Mutating a nanobody against formate dehydrogenase

The starting design is a nanobody (VHH) of 120 residues that sits against a largely helical surface of its target, formate dehydrogenase from a Gammaproteobacteria bacterium. The target sequence may be just one domain of the enzyme. All structures and binding effects here come from computation, not measurement.

Target: MTRPVKMINQIALNMSANGSHDEVALQVAQHLEKFWTGTMKTRVIKQCSIENTEFSLISRKALHYLEAMQKAKPS

Starting design: DVQLVESGGGLVQAGGSLGLSCAASGTIFSSNVMGWYRQAPGKQREMVATSSSGGLITYADSAKGRFTISRDNAKNTVYLQMNSLKPEDTAVYYCNYEVITARLQLLSYWGQGTQVTVSS

Modelled complex:
């Protein structure tokens, strides 16, 4: 079963030539924010907080930014 | 405008331990990412460890197993406990504070840096 962790790692790989580690991480987070449902985003952030070993370093940093994006929105 | 005050750097022998702290003041955001970066002479600044206010923690491979990041959200302070220090850990260590705005832009604030020197 393809899980969100594999999807995020692939997205990060696809963007890896775009810039520095942190610039790529921000771009990944922006992609997830634009295209993923709220349920998918909440689930993957929780998954990373419980166990992050399958997430690449870029993906982990992207999820830090994605978490911050959720809290920055007006509710 | 966030101000960061780092402390705890110094000279230590290889195999030793050192604790860093960084207190954030000014306009504090409830949702933030704090972390430690380091820069050795002639090298690019690199991530060491980061901690989100929501509890996500990430370590660089070079830090894993030896360094521990923790934070006190009530004091807006982040800590880095460094154990089993090696000469290659010698660098200026910078505290970083990152915020995503309501317009989804990244704001990044940096401390002045604190020198860590590990002698053999």
């Amino acid at each position: 079963m393809t899980r969100p962790v594999k999807m995020i790692n692939q997205i990060a790989l696809n963007m890896s030539a775009n810039g520095s580690h942190d610039e790529v991480a921000l771009q990944v987070a922006q992609h997830l924010e634009k295209f993923w449902t709220g349920t998918m985003k909440t689930r993957v952030i929780k998954q990373c907080s419980i166990e992050n070993t399958e997430f690449s370093l870029i993906s982990r940093k992207a999820l830090h930014y994605l978490e911050a994006m959720q809290k920055a929105k007006p509710s | 405008d966030v101000q960061l005050v780092e402390s705890g750097g110094g000279l230590v022998q290889a195999g030793g331990s050192l604790g860093l702290s960084c207190a954030a003041s000014g306009t504090i955001f409830s949702s933030n990412v704090m972390g430690w970066y380091r820069q050795a002479p002639g090298k690019q600044r690199e991530m060491v460890a980061t901690s989100s206010s929501g509890g996500l923690i990430t370590y660089a491979d070079s830090a894993k197993g030896r360094f521990t990041i923790s934070r006190d959200n009530a004091k807006n302070t982040v800590y880095l406990q460094m154990n089993s220090l090696k000469p290659e850990d010698t660098a200026v260590y910078y505290c970083n504070y990152e915020v995503i705005t309501a317009r989804l832009q990244l704001l990044s604030y940096w401390g002045q840096g604190t020198q860590v020197t590990v002698s053999s």

Residues are numbered sequentially along each chain, not by an antibody scheme. In the binder's CDR1, S31 rests on target K71 and V33 on target H64. In CDR2, L56 lies among target C48, S49, L63, H64 and E67. Binder T50 and T58 hydrogen-bond to target H64, S52 to target E67, and the backbone of I57 to target N52.

In CDR3, E98 forms a salt bridge with target K61, while I100, L104 and L106 cover a patch that includes target L26, Y65, A68 and M69. From the framework, Y37 hydrogen-bonds to target D22 and K61. Every mutation below is in the binder, and each mutant is compared with the parent, the best design up to that point.

1. Does the binder attach better after I57->T? No, it is predicted to attach about as before. This CDR2 residue hydrogen-bonds to target N52 through its backbone, and threonine keeps that bond, which may be why the side chain matters little here. The parent stays.

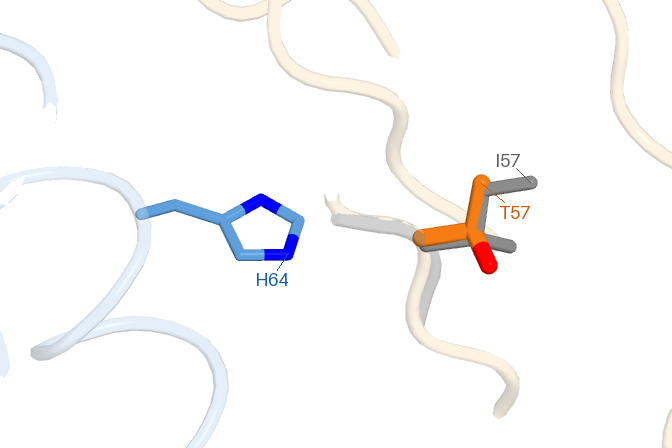
I57->T near target H64, with the old side chain gray, the new one orange and target residues blue. Here and below, any dashes link polar atoms that lie close in one sampled model; the text follows the consensus of the predictions, so the two can differ.

2. How would I100->W change engagement with the target? It is predicted to weaken it greatly. In the parent, this CDR3 isoleucine packs against target A68 and M69, whereas the mutant cannot be placed reliably on the target. Tryptophan is also hydrophobic, but its broad, rigid ring is probably too large for the space. I100 is kept.

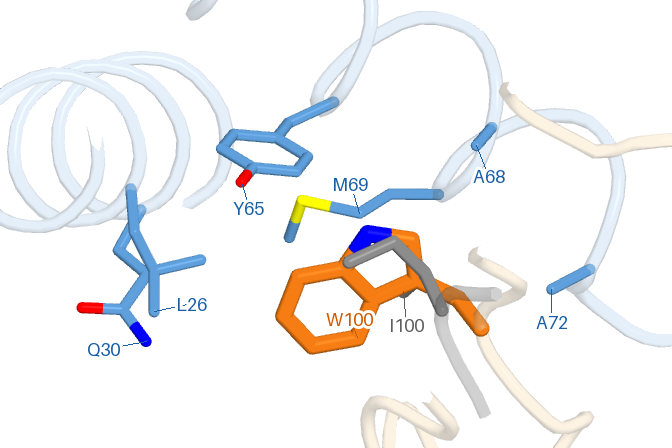
I100->W with target L26, Q30, Y65, A68, M69 and A72.

3. Could E98->V boost affinity? No, predicted binding falls sharply. Besides its salt bridge to target K61, the glutamate both hydrogen-bonds to and packs against target Y65, though it lies near the like charge of target D22. With valine, no convincing complex emerges. Valine lacks the polar group and is also short and branched near the backbone, so this mutant alone cannot separate chemistry from shape. E98 is kept.

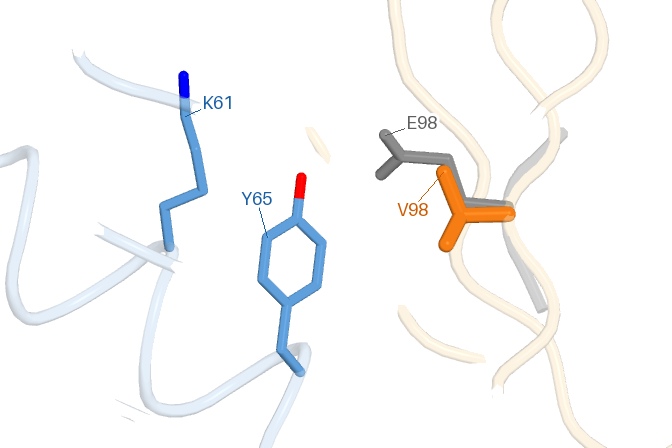
E98->V with target K61 and Y65.

4. Is attachment better after L56->K? No, the binder is predicted to attach far less well. The leucine nestles among target C48, S49, L63, H64 and E67, and the lysine mutant has no dependable binding position. Enclosing a charged group in a site that suits a hydrophobic one is likely costly, even with target E67 nearby. L56 is kept.

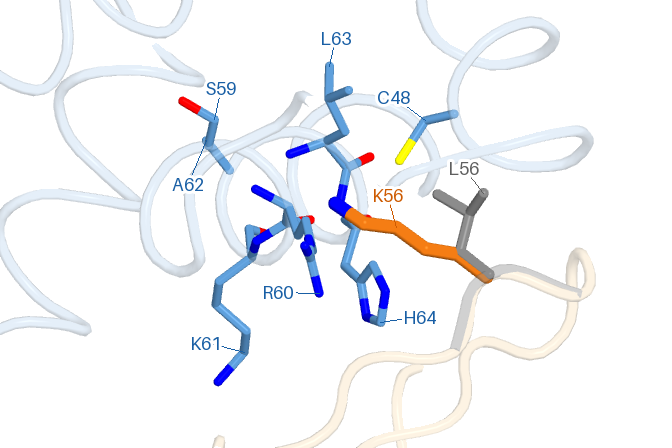
L56->K laid onto the parent's pose, with target residues including C48, R60, L63 and H64.

5. What do G54->P and S108->D together do to engagement? They weaken it greatly in the prediction. G54 in CDR2 only grazes target E67 and K71, and S108 in CDR3 has no lasting contact, yet the mutant's position on the target becomes uncertain. Proline may forbid a turn that glycine allows, or the new charge may disturb CDR3. Neither can be blamed alone, and both are dropped.

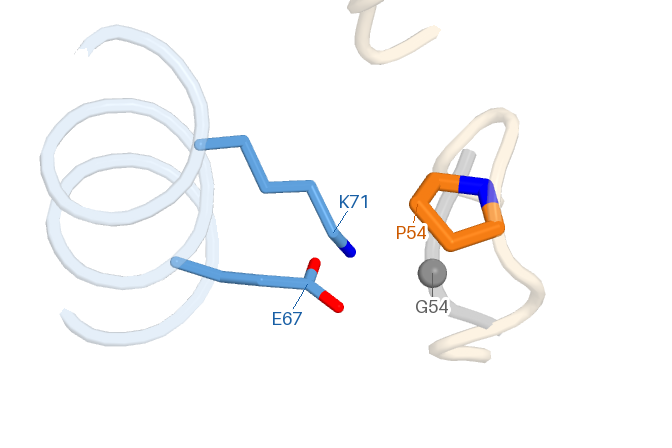
G54->P with target E67 and K71.

6. Could G55->T with T58->D raise affinity? Yes, the pair is predicted to boost binding. G55 hardly reaches target E67, whereas T55 hydrogen-bonds to it through both backbone and side chain. T58 packs on target R60 and hydrogen-bonds to H64; D58 instead makes a salt bridge with R60 and a hydrogen bond to target N52. Elsewhere, binder L56 gains packing on target I45, and the L104 backbone bonds to target Q30. Binder Y37, L104 and L106 lose contact with target D22, E33 and L26, respectively. The new polar pairings plausibly outweigh the losses, though the credit cannot be divided. This mutant becomes the parent.

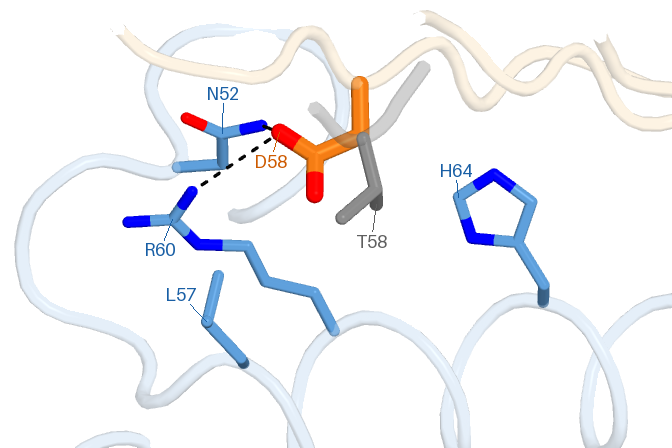
T58->D with target N52, L57, R60 and H64.

7. Does S52->V help the binder attach? No, predicted attachment is about the same. This CDR2 serine packs on target H64 and hydrogen-bonds to target E67. Valine gives up the bond but packs against target H64, E67 and A68, so the added packing may make up for it. S52 stays.

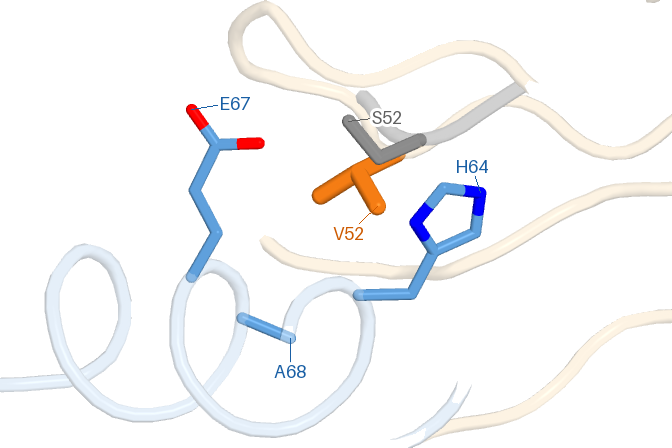
S52->V with target H64, E67 and A68.

8. How would E98->L change engagement? It leaves predicted engagement roughly unchanged. Leucine keeps the packing on target Y65 and removes the like charge near target D22, but gives up the salt bridge to K61 and the hydrogen bond to Y65. Binder Y37 also loses its bond to target K61, while L104 and L106 gain packing on target Q30 and L26. The salt bridge thus appears dispensable in this parent. Leucine may reach Y65 better than valine can, although valine was tried in a different parent. E98 stays.

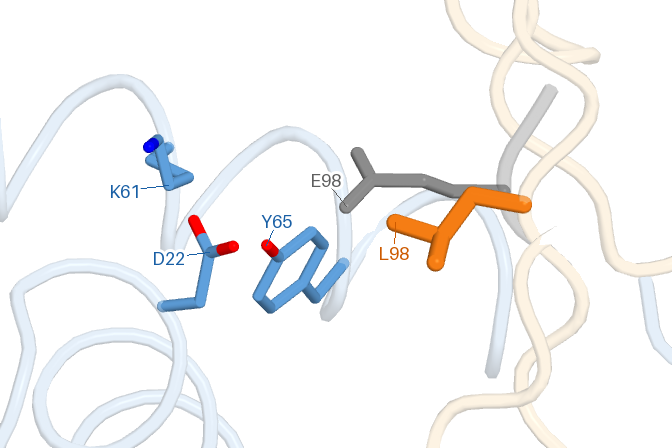
E98->L with target D22, K61 and Y65.

9. Could T55->G with L104->G boost affinity? No, the pair is predicted to reduce binding. Returning to glycine at 55 removes the hydrogen bonding to target E67. Glycine at 104 keeps the backbone bond to target Q30 but has no side chain to lay on target M69. Either loss could contribute, as could looser loops. Both mutations are dropped.

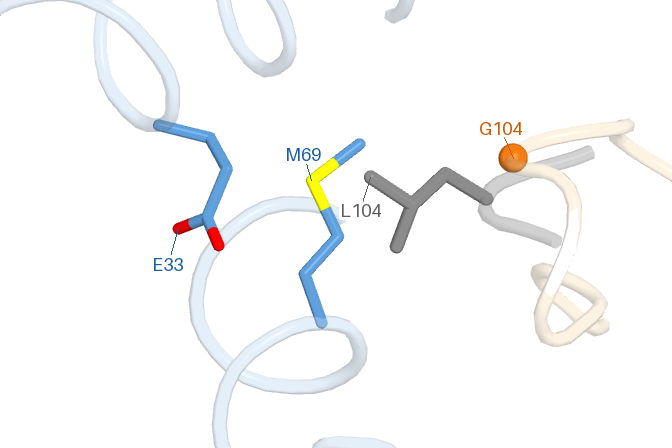
L104->G with target E33 and M69.

10. Does the binder attach better after L106->F? No, it is predicted to attach far less well. The parent's leucine packs on target Y65, and phenylalanine touches target L26 as well. However, binder T50 loses its hydrogen bond to target H64, and the L104 backbone loses its bond to target Q30. The larger ring may push the binder out of register, gaining local contact at the expense of the wider fit. The parent stays.

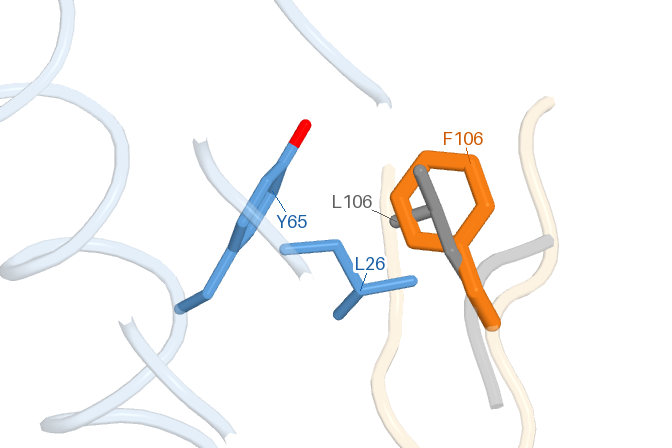
L106->F with target L26 and Y65.

11. How would I57->T change engagement in the present parent? This time it is predicted to strengthen it. The backbone hydrogen bond to target N52 is lost, and threonine only brushes target N52 and H64, so the contacts do not explain the gain. The same mutation was neutral before T55 and D58 arrived, which suggests that its effect depends on its neighbors. T57 is carried forward.

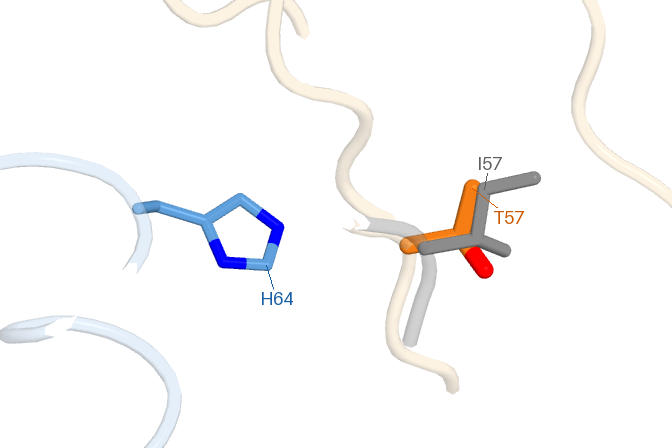
I57->T with target H64.

12. Could G54->L raise affinity? No, predicted binding drops. Leucine packs against target E67 and K71, which glycine only skims, but binder V33 loses its packing on target Y65. These charged residues may be poor partners for a hydrophobic side chain, or the loop may need glycine's flexibility. G54 is kept.

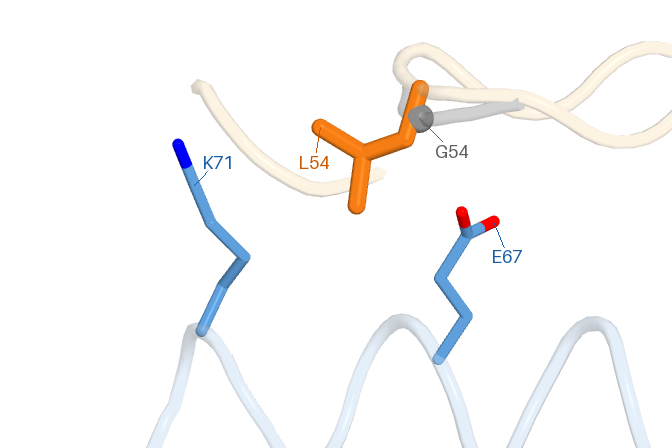
G54->L with target E67 and K71.

13. Is attachment better after S30->D? No, it is predicted to stay about as before. This CDR1 serine has no regular contact with the target. Aspartate just reaches target K71 without forming a salt bridge, and binder L104 loses its packing on target M69. Opposite charges in such glancing contact seem to add little. S30 stays.

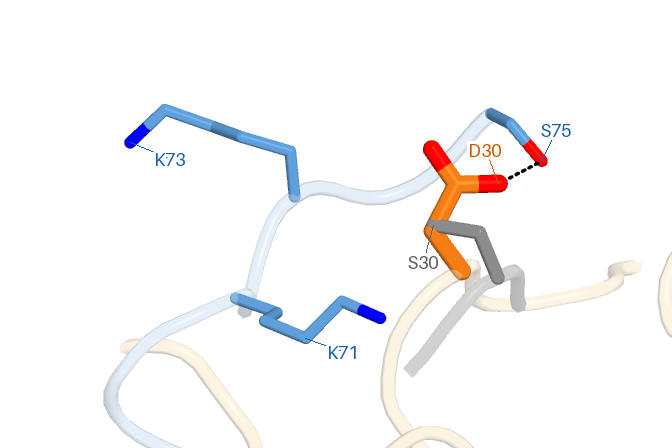
S30->D with target K71, K73 and S75.

14. What does T55->P do to engagement? It is predicted to weaken it. Proline packs on target S49 and E67, but has neither a hydroxyl nor a backbone NH with which to keep threonine's hydrogen bonds to E67. Since this is the only mutation, it supports the idea that those bonds matter, though proline may also strain the loop. T55 is kept.

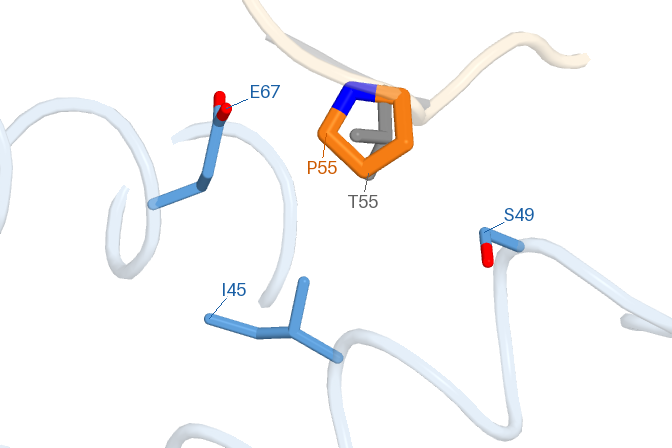
T55->P with target I45, S49 and E67.

15. Could G54->Y with L56->G boost affinity? No, predicted binding falls steeply, and no trustworthy placement remains. Tyrosine adds bulk where glycine only grazes target E67 and K71. Glycine at 56 removes the side chain that sits among target I45, C48, S49, L63, H64 and E67. Both positions have resisted single mutations, so either or both could be responsible. The parent stays.

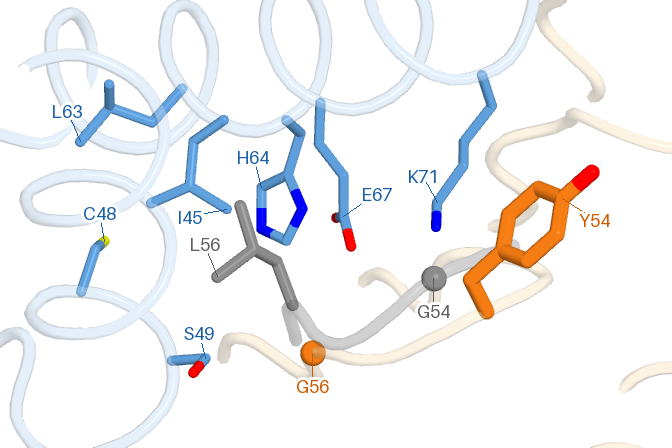
L56->G and G54->Y with target I45, C48, S49, L63, H64, E67 and K71.

16. Does the binder attach better after L106->T? Yes, it is predicted to attach better. In this parent the leucine packs on target L26 and Y65, and threonine does the same, so the contacts give no direct explanation. Taken with the phenylalanine result, this suggests that a compact side chain lets the surrounding interface settle more easily. T106 is carried forward.

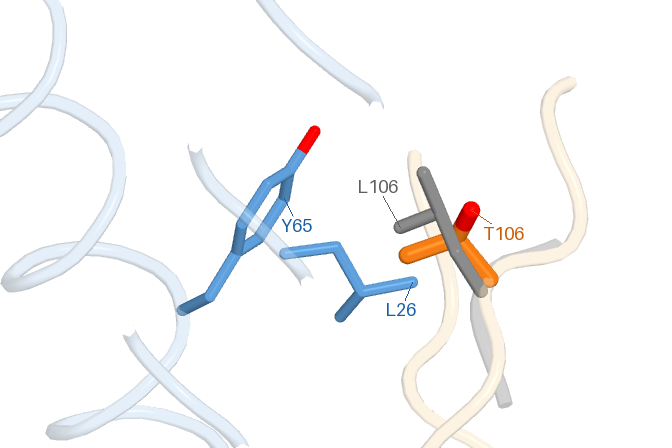
L106->T with target L26 and Y65.

That last mutant is the best design overall. It carries G55->T, I57->T, T58->D and L106->T, has a confidently modelled interface, and is predicted to bind far better than the starting design.

Final design: DVQLVESGGGLVQAGGSLGLSCAASGTIFSSNVMGWYRQAPGKQREMVATSSSGTLTDYADSAKGRFTISRDNAKNTVYLQMNSLKPEDTAVYYCNYEVITARLQTLSYWGQGTQVTVSS

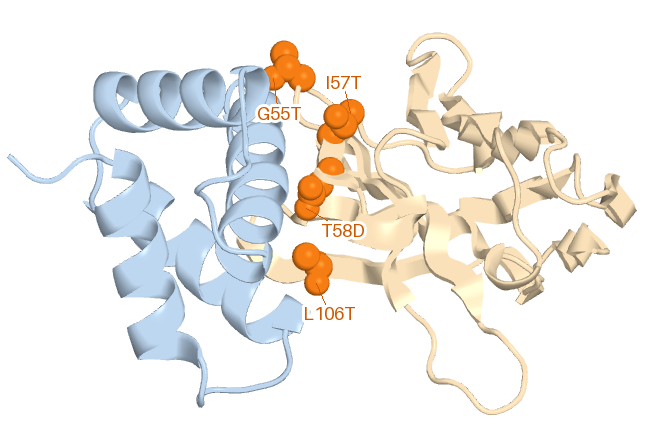
The whole final complex, with the target pale blue, the binder pale orange and the side chains that differ from the start as orange spheres.

What does this target want from a binder? In CDR2, the predictions favor leucine at 56, seated among target I45, C48, L63 and H64, with polar residues around it. These are threonine at 55 to hydrogen-bond with target E67, aspartate at 58 to pair with target R60, and, in their company, threonine at 57. Position 54 does best as glycine, while 52 accepts serine or valine.

In CDR3, the predictions favor modest side chains over target L26, Y65 and M69: isoleucine at 100, threonine at 106 and probably leucine at 104. Position 98 appears to need enough reach to pack on target Y65, which glutamate or leucine supplies. They disfavor large aromatic rings at 100 and 106, lysine at 56, valine at 98, proline at 55 and bulk at 54. Added contact at one position is not favored when it unsettles the rest of the interface.